# Fitting a nanobody to TATA-box-binding protein

A phenylalanine sits in a loop of TATA-box-binding protein, beside a stretch of β-sheet rich in hydrophobic side chains. The nanobody considered here is modelled around that ring and across the neighbouring strands. Nothing has been measured: every structure and every effect on binding comes from computation.

Target sequence: MSHSVAADQIMTDAHVKPPSASGIVPTLQNIVATVNLDCRLDLKTIALHARNAEYNPKRFAAVIMRIREPKTTALIFASGKMVVTGAKSEEMSKLAARKYARIIQKLGFQAKFTDFKIQNIVGSCDVKFPIRLEGLALNHGSFCSYEPELFPGLIYRMLRPKIVLLIFVSGKIVLTGAKVRDEIYAAFENIFPVLTEFRKP

Starting nanobody: QVQLQESGGGLVQPGGSLRLSCAASGFFSVDDLIYWVRQAPEKGLEWVSTIIIANGVIYYKDSVKGRFTVSRDNAKNTLYLQMNSLKPEDAAQYYCARKNIRTGTFYYRGQGTQVTVSS

Structure prediction before any mutation:
């Protein structure tokens, strides 16, 4: 039997993606988060006893550790600070960070889980048409860096929201610098009319 | 401050292979683009490839696609450029360089490493 009540529940669902005039919603690709384990760590001990941990103090003052689910990478510092990268959602980033903290606890450290903070959200999408980057750069010069001799993408520094976009001739777009996912969505909706204006025939 | 050091250049015959390294003294920021560029005698700098640290996506100049591959060793904080099927036109001084896309203004390159392709 159909559930007309489910339609009402959909109207209030916090997981519903925002409406978009473009019809395109960027996909979250990478979340960078930090957390404080609030204890000092012996990195040599961690590297010796943890699976999938790498430590080369001559090159880097952090243990690099990986877990498979969620597939992420952690940088773990002797101060107890930890950086977690590679998750594709805020919830998975926090889950991964808790798993790393538990690994550290199981090694005998008095690790806590404090000050978890999303530092950067990266999104991407494809508008599916080519873009005249030279024209875009000339018209929006105050926002743009376009140096095709060094990088084929145009770097667009949007002010509201404060987001950096990488725009490619192919129509592929990378959005970075967000603290919340809505900034990714808003930045794309703001840039889409510009991309359309500079569509290659 | 992150310093970049290129290595792995040398003399190779056409069709041969070399693997270049770009070693960093510090961790790459999520806001970094890391480039491979090259300079042949009497020519300007030529872009070869870029990795976007934020998502790991790599772009290649068309003339090297399928022959060159960028990879990353996070434990050594090193990027590699694997060059296969080398041609005389690939001979150049190769540099890696870094740009922070948030600040927009600064990147270092190393001294470079020479690739020579001759029979």
């Amino acid at each position: 039997m159909s559930h007309s009540v489910a339609a009402d529940q959909i109207m209030t669902d916090a997981h519903v993606k925002p409406p978009s005039a473009s019809g395109i919603v960027p996909t979250l690709q990478n979340i960078v988060a930090t957390v404080n384990l609030d204890c000092r760590l012996d990195l040599k001990t961690i590297a010796l006893h943890a699976r999938n941990a790498e430590y080369n103090p001559k090159r880097f003052a952090a243990v690099i550790m990986r877990i498979r689910e969620p597939k992420t990478t952690a940088l773990i510092f002797a101060s107890g600070k930890m950086v977690v990268t590679g998750a594709k959602s805020e919830e998975m980033s926090k889950l991964a960070a808790r798993k790393y903290a538990r690994i550290i606890q199981k090694l005998g450290f008095q690790a806590k889980f404090t000050d978890f903070k999303i530092q950067n959200i990266v999104g991407s999408c494809d508008v599916k048409f080519p873009i005249r980057l030279e024209g875009l750069a000339l018209n929006h010069g105050s926002f743009c860096s376009y140096e095709p001799e060094l990088f084929p993408g145009l770097i667009y520094r949007m002010l509201r929201p404060k987001i950096v976009l990488l725009i490619f001739v192919s129509g592929k777009i990378v959005l970075t610098g967000a603290k919340v996912r809505d900034e990714i969505y808003a930045a794309f909706e703001n840039i889409f009319p510009v991309l359309t204006e500079f569509r290659k025939p | 401050q992150v310093q970049l050091q290129e290595s792995g250049g040398g003399l190779v015959q056409p069709g041969g292979s070399l693997r270049l390294s770009c070693a960093a003294s510090g961790f790459f920021s999520v806001d970094d683009l890391i480039y491979w560029v090259r300079q042949a005698p009497e020519k300007g700098l030529e872009w070869v490839s870029t990795i976007i640290i934020a998502n790991g996506v790599i772009y290649y100049k068309d003339s090297v696609k399928g022959r060159f591959t960028v990879s990353r060793d996070n434990a050594k904080n090193t990027l590699y450029l694997q060059m296969n099927s080398l041609k005389p036109e690939d001979a150049a001084q190769y540099y890696c360089a870094r740009k922070n896309i948030r600040t927009g203004t600064f990147y270092y390159r190393g001294q470079g490493t020479q690739v020579t392709v001759s029979s």

Residues are numbered sequentially along each chain, without an antibody numbering scheme. The loop phenylalanine is target Phe151, and the binder surrounds it with Leu33, Tyr35, Thr50 and Ile52. Of the binding loops, CDR1 also reaches target Phe60 and Asn120, CDR2 covers target Leu166 and Phe168, and CDR3 meets target Glu147, Ile155 and Arg157. Each step mutates the incumbent, the best design so far, and is judged against it.

## Step 1: I101Y

Given I101Y, the model expects essentially unaltered binding. In CDR3, Ile101 rests against target Ile155, Val164 and Leu166 and makes a backbone hydrogen bond to Arg157. Tyrosine keeps all of this and reaches target Thr176, which also gains a hydrogen bond from binder Asp31. The patch seems to accept a ring without rewarding it, so isoleucine stays.

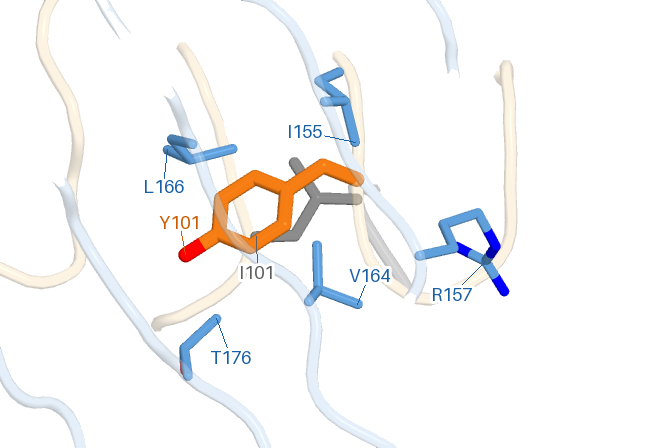
I101Y, with the old side chain in gray, the new one in orange, and target Ile155, Arg157, Val164, Leu166 and Thr176 in blue. In every panel, a dashed line is a polar contact in that particular model; some don't hold up in repeat predictions, and the text doesn't count them.

## Step 2: G104Q

If G104Q is made, the nanobody is predicted to bind about equally well. Gly104 in CDR3 only grazes target Arg157, whereas glutamine lies against it. Binder Lys99 gains a hydrogen bond to target Ser145, but binder Ile101 loses its backbone bond to Arg157. These changes may cancel, and the mutation is not kept.

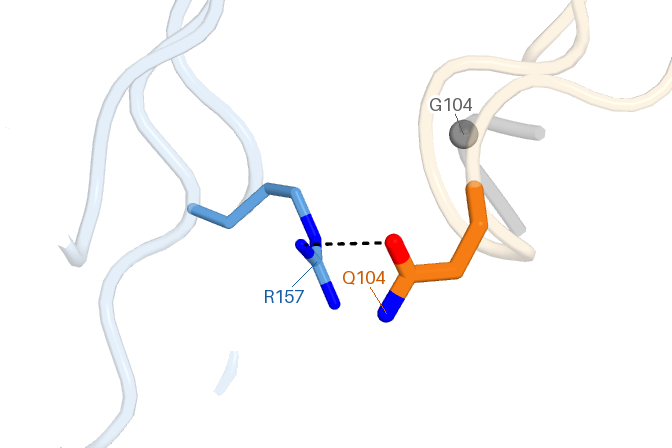
G104Q beside target Arg157.

## Step 3: K99Y

With K99Y, predicted binding weakens. Lys99 in CDR3 forms a salt bridge with target Glu147 and touches Ile155. Tyrosine preserves the Ile155 contact and hydrogen-bonds to target Arg157, but has no charge to offer the glutamate. The charge pair appears to be worth more than the new bond, and lysine remains.

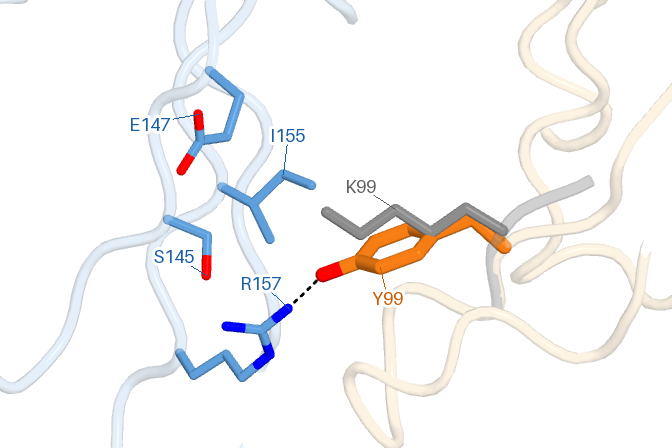
K99Y with target Ser145, Glu147, Ile155 and Arg157.

## Step 4: T50S

Given T50S, binding is expected to be much the same. Serine, like threonine, touches target Phe151 from this CDR2 position, so the extra methyl group seems dispensable. Elsewhere, binder Tyr35 loses contact with Phe151, and binder Asp73 is no longer near the like charge of target Glu54. The starting design remains the incumbent.

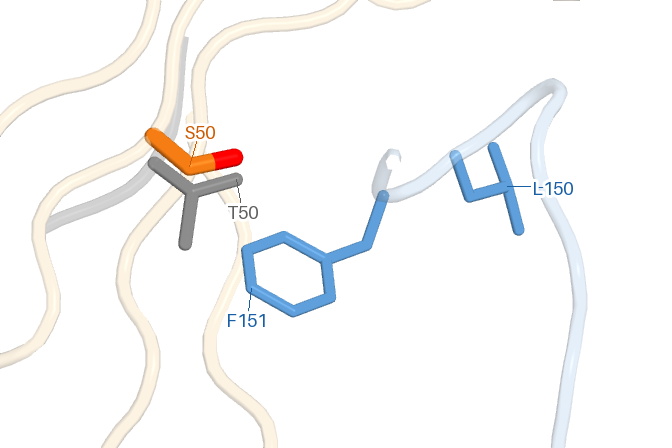
T50S beside target Leu150 and Phe151.

## Step 5: D31N and I101W

If D31N and I101W are made together, the nanobody is predicted to bind worse. Beforehand, Asp31 in CDR1 brushes target Asn120 and Thr176, while binder Ile101 occupies its hydrophobic patch. The mutant cannot be placed reliably, so its contacts are unknown. Tryptophan may be too bulky, but neither mutation can be blamed alone, and both are dropped.

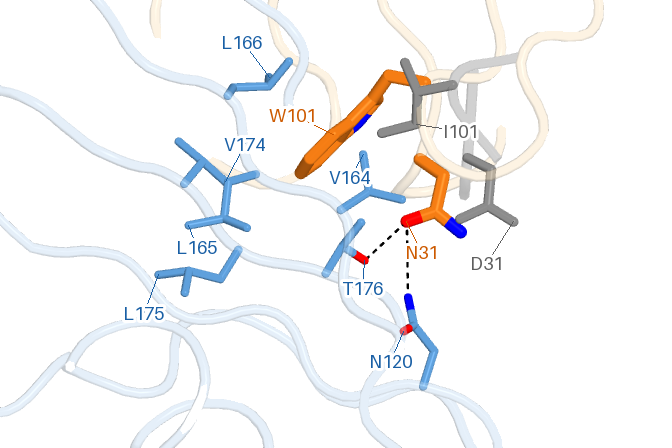
D31N and I101W with target residues including Asn120, Val164, Leu166 and Thr176.

## Step 6: D31E

With D31E, predicted binding improves. Glutamate carries the same charge as aspartate on a chain one methylene longer, and a glancing contact becomes a hydrogen bond to target Asn120. The extra reach probably explains the gain, which comes even though binder Arg102 now lies near the positive charge of target Lys162. This design becomes the incumbent.

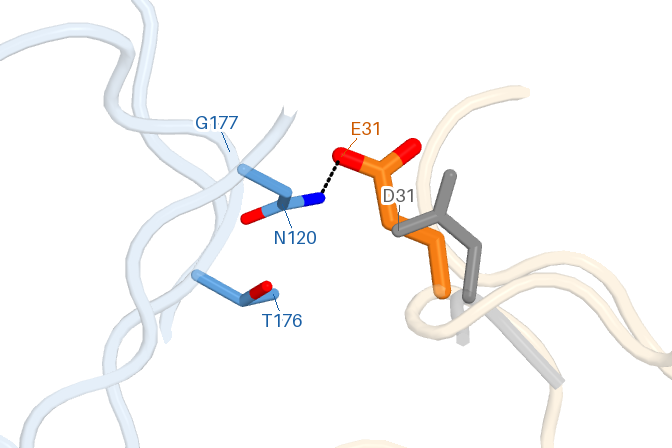
D31E with target Asn120, Thr176 and Gly177.

## Step 7: I53G and G56D

Given I53G and G56D, the model expects greatly diminished binding. Neither CDR2 residue has a steady contact with the target, and the mutant has no dependable placement, so contacts do not explain the loss. Adding one glycine and removing another could alter the shape of the loop. The pair is discarded.

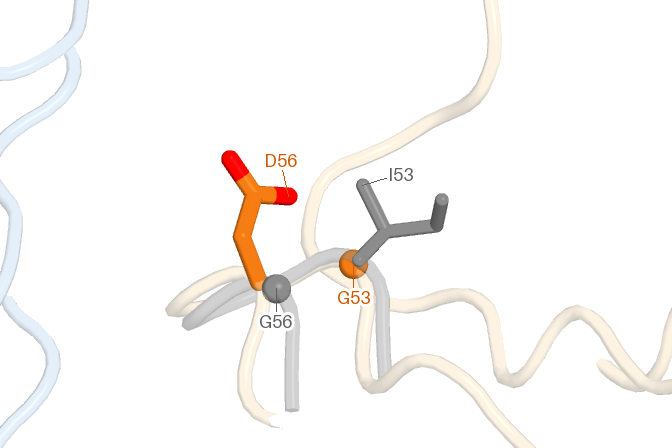
I53G and G56D, with no target residue near enough to draw.

## Step 8: R102W

If R102W is made, the nanobody is predicted to bind far worse. Arg102 in CDR3 lies against target Val164 and makes a backbone hydrogen bond to Arg157. Tryptophan would remove the like-charge pairing with target Lys162, yet no convincing complex emerges. A flexible polar chain may fit here where a rigid indole cannot, and arginine stays.

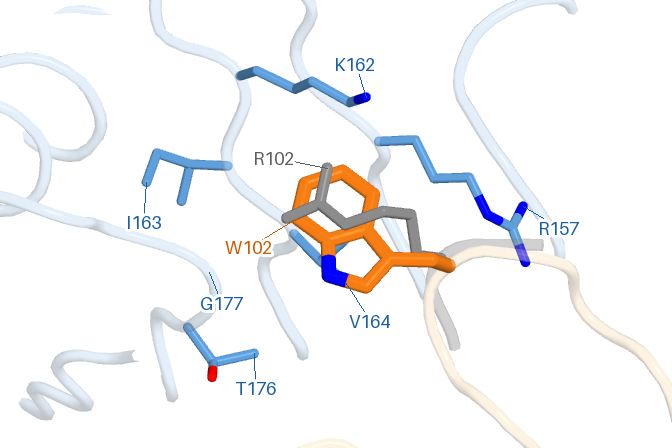
R102W with target residues including Arg157, Lys162 and Val164.

## Step 9: I101S

With I101S, modelled binding weakens sharply. The binder's position becomes uncertain, and serine is probably too small and polar to cover target Ile155, Val164 and Leu166. Since tyrosine is tolerated in step 1, the position seems to need substantial nonpolar surface more than one exact shape. Isoleucine is retained.

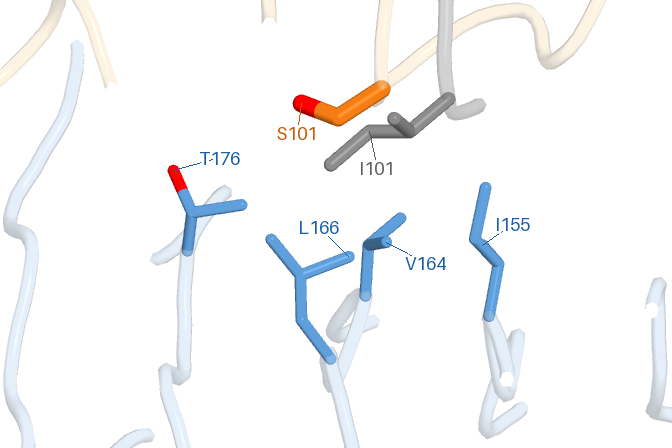
I101S with target Ile155, Val164, Leu166 and Thr176.

## Step 10: Y59A

Given Y59A, expected binding is much diminished. In the incumbent, Tyr59 of CDR2 rests on target Pro152 and Phe168, both natural partners for an aromatic ring. Alanine presumably cannot span that gap, and the model finds no trustworthy arrangement for the mutant. The incumbent stands.

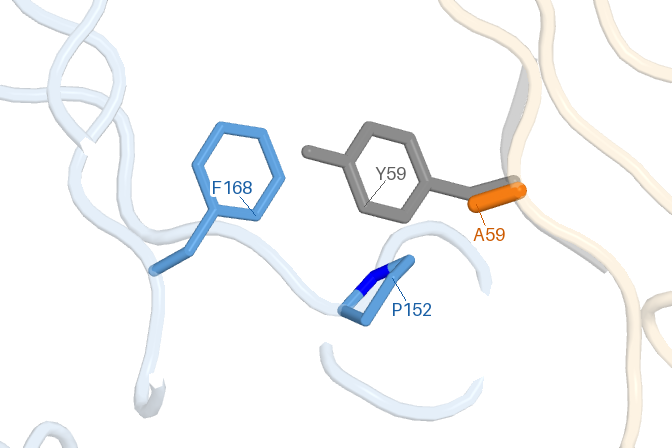
Y59A beside target Pro152 and Phe168.

## Step 11: V30H and A54L

If V30H and A54L are made, the nanobody is expected to bind far worse. Val30 in CDR1 fits against target Val32 and Asn120, while Ala54 in CDR2 touches target Val122 and makes a backbone hydrogen bond to Asn30. Larger side chains may crowd the sheet, but the mutant complex is too uncertain to show this, and the effects cannot be separated. Neither mutation is kept.

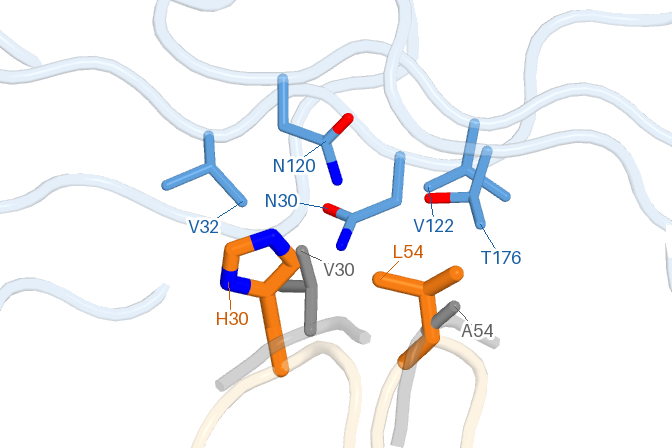
V30H and A54L with target Asn30, Val32, Asn120, Val122 and Thr176.

## Step 12: Y59W

With Y59W, predicted binding falls steeply. Tyrosine's contacts with target Pro152 and Phe168 give way to a complex that cannot be modelled reliably. Aromatic character alone is apparently insufficient: taken with Y59A, the result suggests a space sized for a single ring. Tyrosine stays.

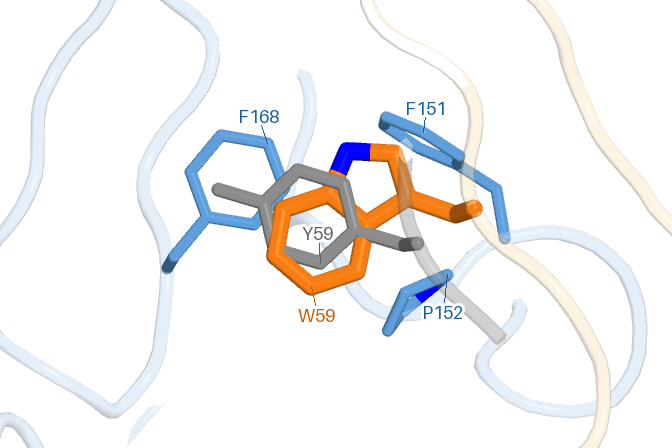
Y59W with target Phe151, Pro152 and Phe168.

## Step 13: Y59R

Given Y59R, the model expects diminished binding. Arginine still lies against target Phe168 but loses Pro152, and binder Glu31 loses its hydrogen bond to target Asn120. A long chain with a flat tip may partly imitate tyrosine, which would explain a milder loss than with alanine or tryptophan. The mutation is set aside.

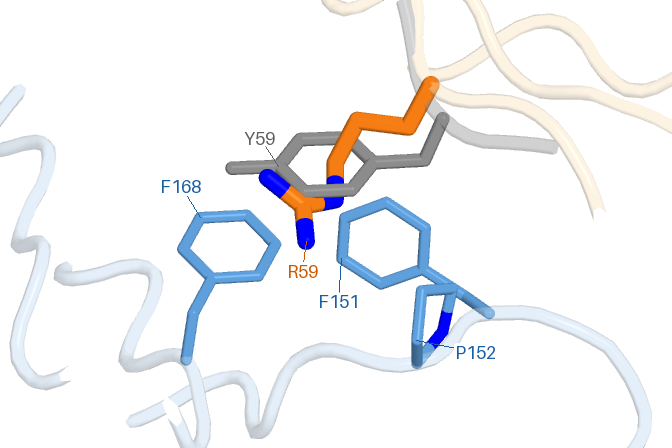
Y59R with target Phe151, Pro152 and Phe168.

## Step 14: F106N

If F106N is made, the nanobody is predicted to bind better. Neither side chain at this CDR3 position touches the target consistently, so the effect is presumably indirect. Binder Trp47, in the framework, trades a hydrogen bond to the backbone of target Leu150 for a backbone-to-backbone bond with target Glu149, and binder Lys99 picks up contact with target Ile155. Binder Tyr59 parts from target Pro152, and binder Asp73 from the like charge of target Glu54. No single shift clearly explains the gain. F106N joins D31E in the incumbent.

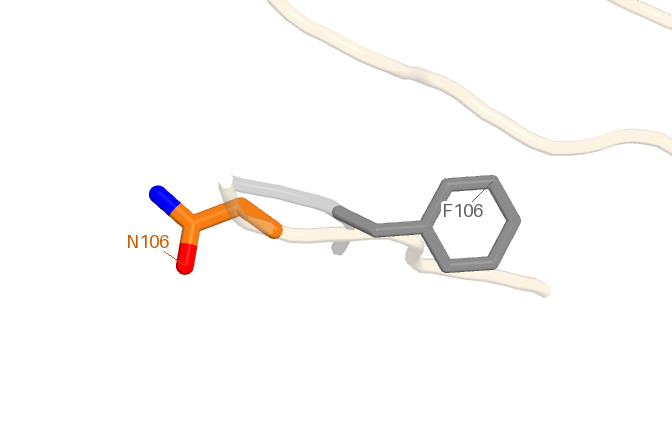
F106N, with no target residue within drawing distance.

## Step 15: E31S

With E31S, computed binding weakens greatly. Serine loses the hydrogen bond to target Asn120 and finds no steady partner, while binder Arg102 slips off target Val164. Both aspartate and serine are shorter than glutamate and both fare worse, which supports the idea that reach matters here. Glutamate remains.

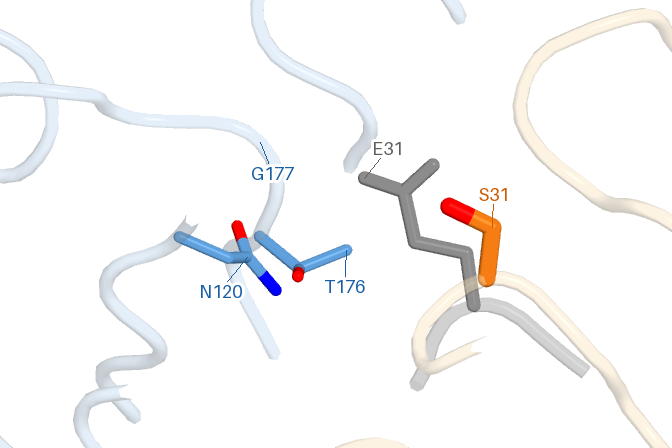
E31S with target Asn120, Thr176 and Gly177.

## Step 16: F27W and I53A

Given F27W and I53A, the model expects improved binding. Phe27 in CDR1 covers target Phe60 and Leu75, and tryptophan extends that cover to Ile64. Binder position 53 has no steady contact before or after. Elsewhere, binder Ile52 gains contact with target Phe151, while the Trp47 and Lys99 interactions gained in step 14 disappear. Broader hydrophobic cover is a plausible cause, though neither mutation is tested alone. Both enter the incumbent.

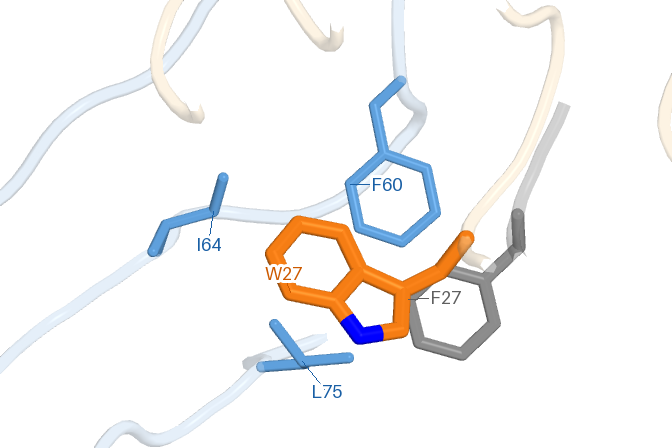
F27W with target Phe60, Ile64 and Leu75.

## Step 17: I52Y

If I52Y is made, the nanobody is predicted to bind far worse. Ile52 in CDR2 nestles among target Phe151, Leu166 and Phe168. Tyrosine keeps Leu166 but leaves both phenylalanines for target Val174 and Thr176, hydrogen-bonding to the latter. Binder Glu31 loses its hold on target Asn120 and Thr176, and binder Asn55 loses a hydrogen bond to target Gln29. The longer side chain seems to gain its bond at its neighbours' expense, and it is not kept.

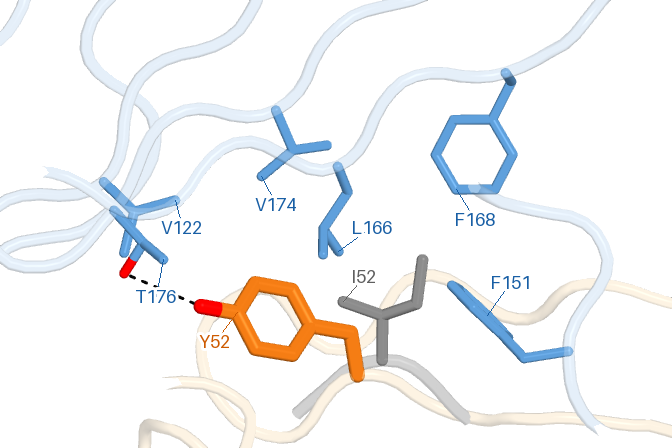
I52Y with target Val122, Phe151, Leu166, Phe168, Val174 and Thr176.

## The design with F27W, D31E, I53A and F106N

The best design is the incumbent from step 16. It is predicted to bind far better than the starting nanobody, although confidence in its modelled interface is only moderate.

Final nanobody: QVQLQESGGGLVQPGGSLRLSCAASGWFSVEDLIYWVRQAPEKGLEWVSTIIAANGVIYYKDSVKGRFTVSRDNAKNTLYLQMNSLKPEDAAQYYCARKNIRTGTNYYRGQGTQVTVSS

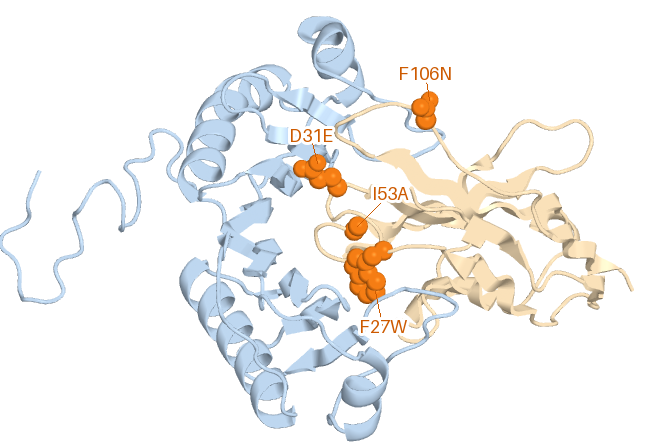
The whole final complex, with the target in pale blue, the binder in pale orange and the side chains that differ from the start as orange spheres.

## What this target wants from a binder

The predictions favor well-sized nonpolar side chains over the target's sheet and the Phe151 loop. On the binder, that means isoleucine at 52, tyrosine at 59 against target Phe168, and isoleucine or tyrosine at 101 over target Ile155, Val164 and Leu166. Tryptophan at 27, facing target Phe60, is favored in company with alanine at 53.

Around this core, the predictions prefer long charged side chains: binder Glu31 reaching target Asn120, Lys99 pairing with target Glu147, and Arg102 lying along target Val164. They also prefer asparagine to phenylalanine at binder position 106, despite its lack of steady contact.

They disfavor serine at 31 or 101, alanine, tryptophan or arginine at 59, and the large rings tried at 52, 99 and 102, even where a new hydrogen bond forms. On the weaker evidence of paired mutations, they also argue against enlarging binder positions 30 and 54 together or rearranging the glycines of CDR2.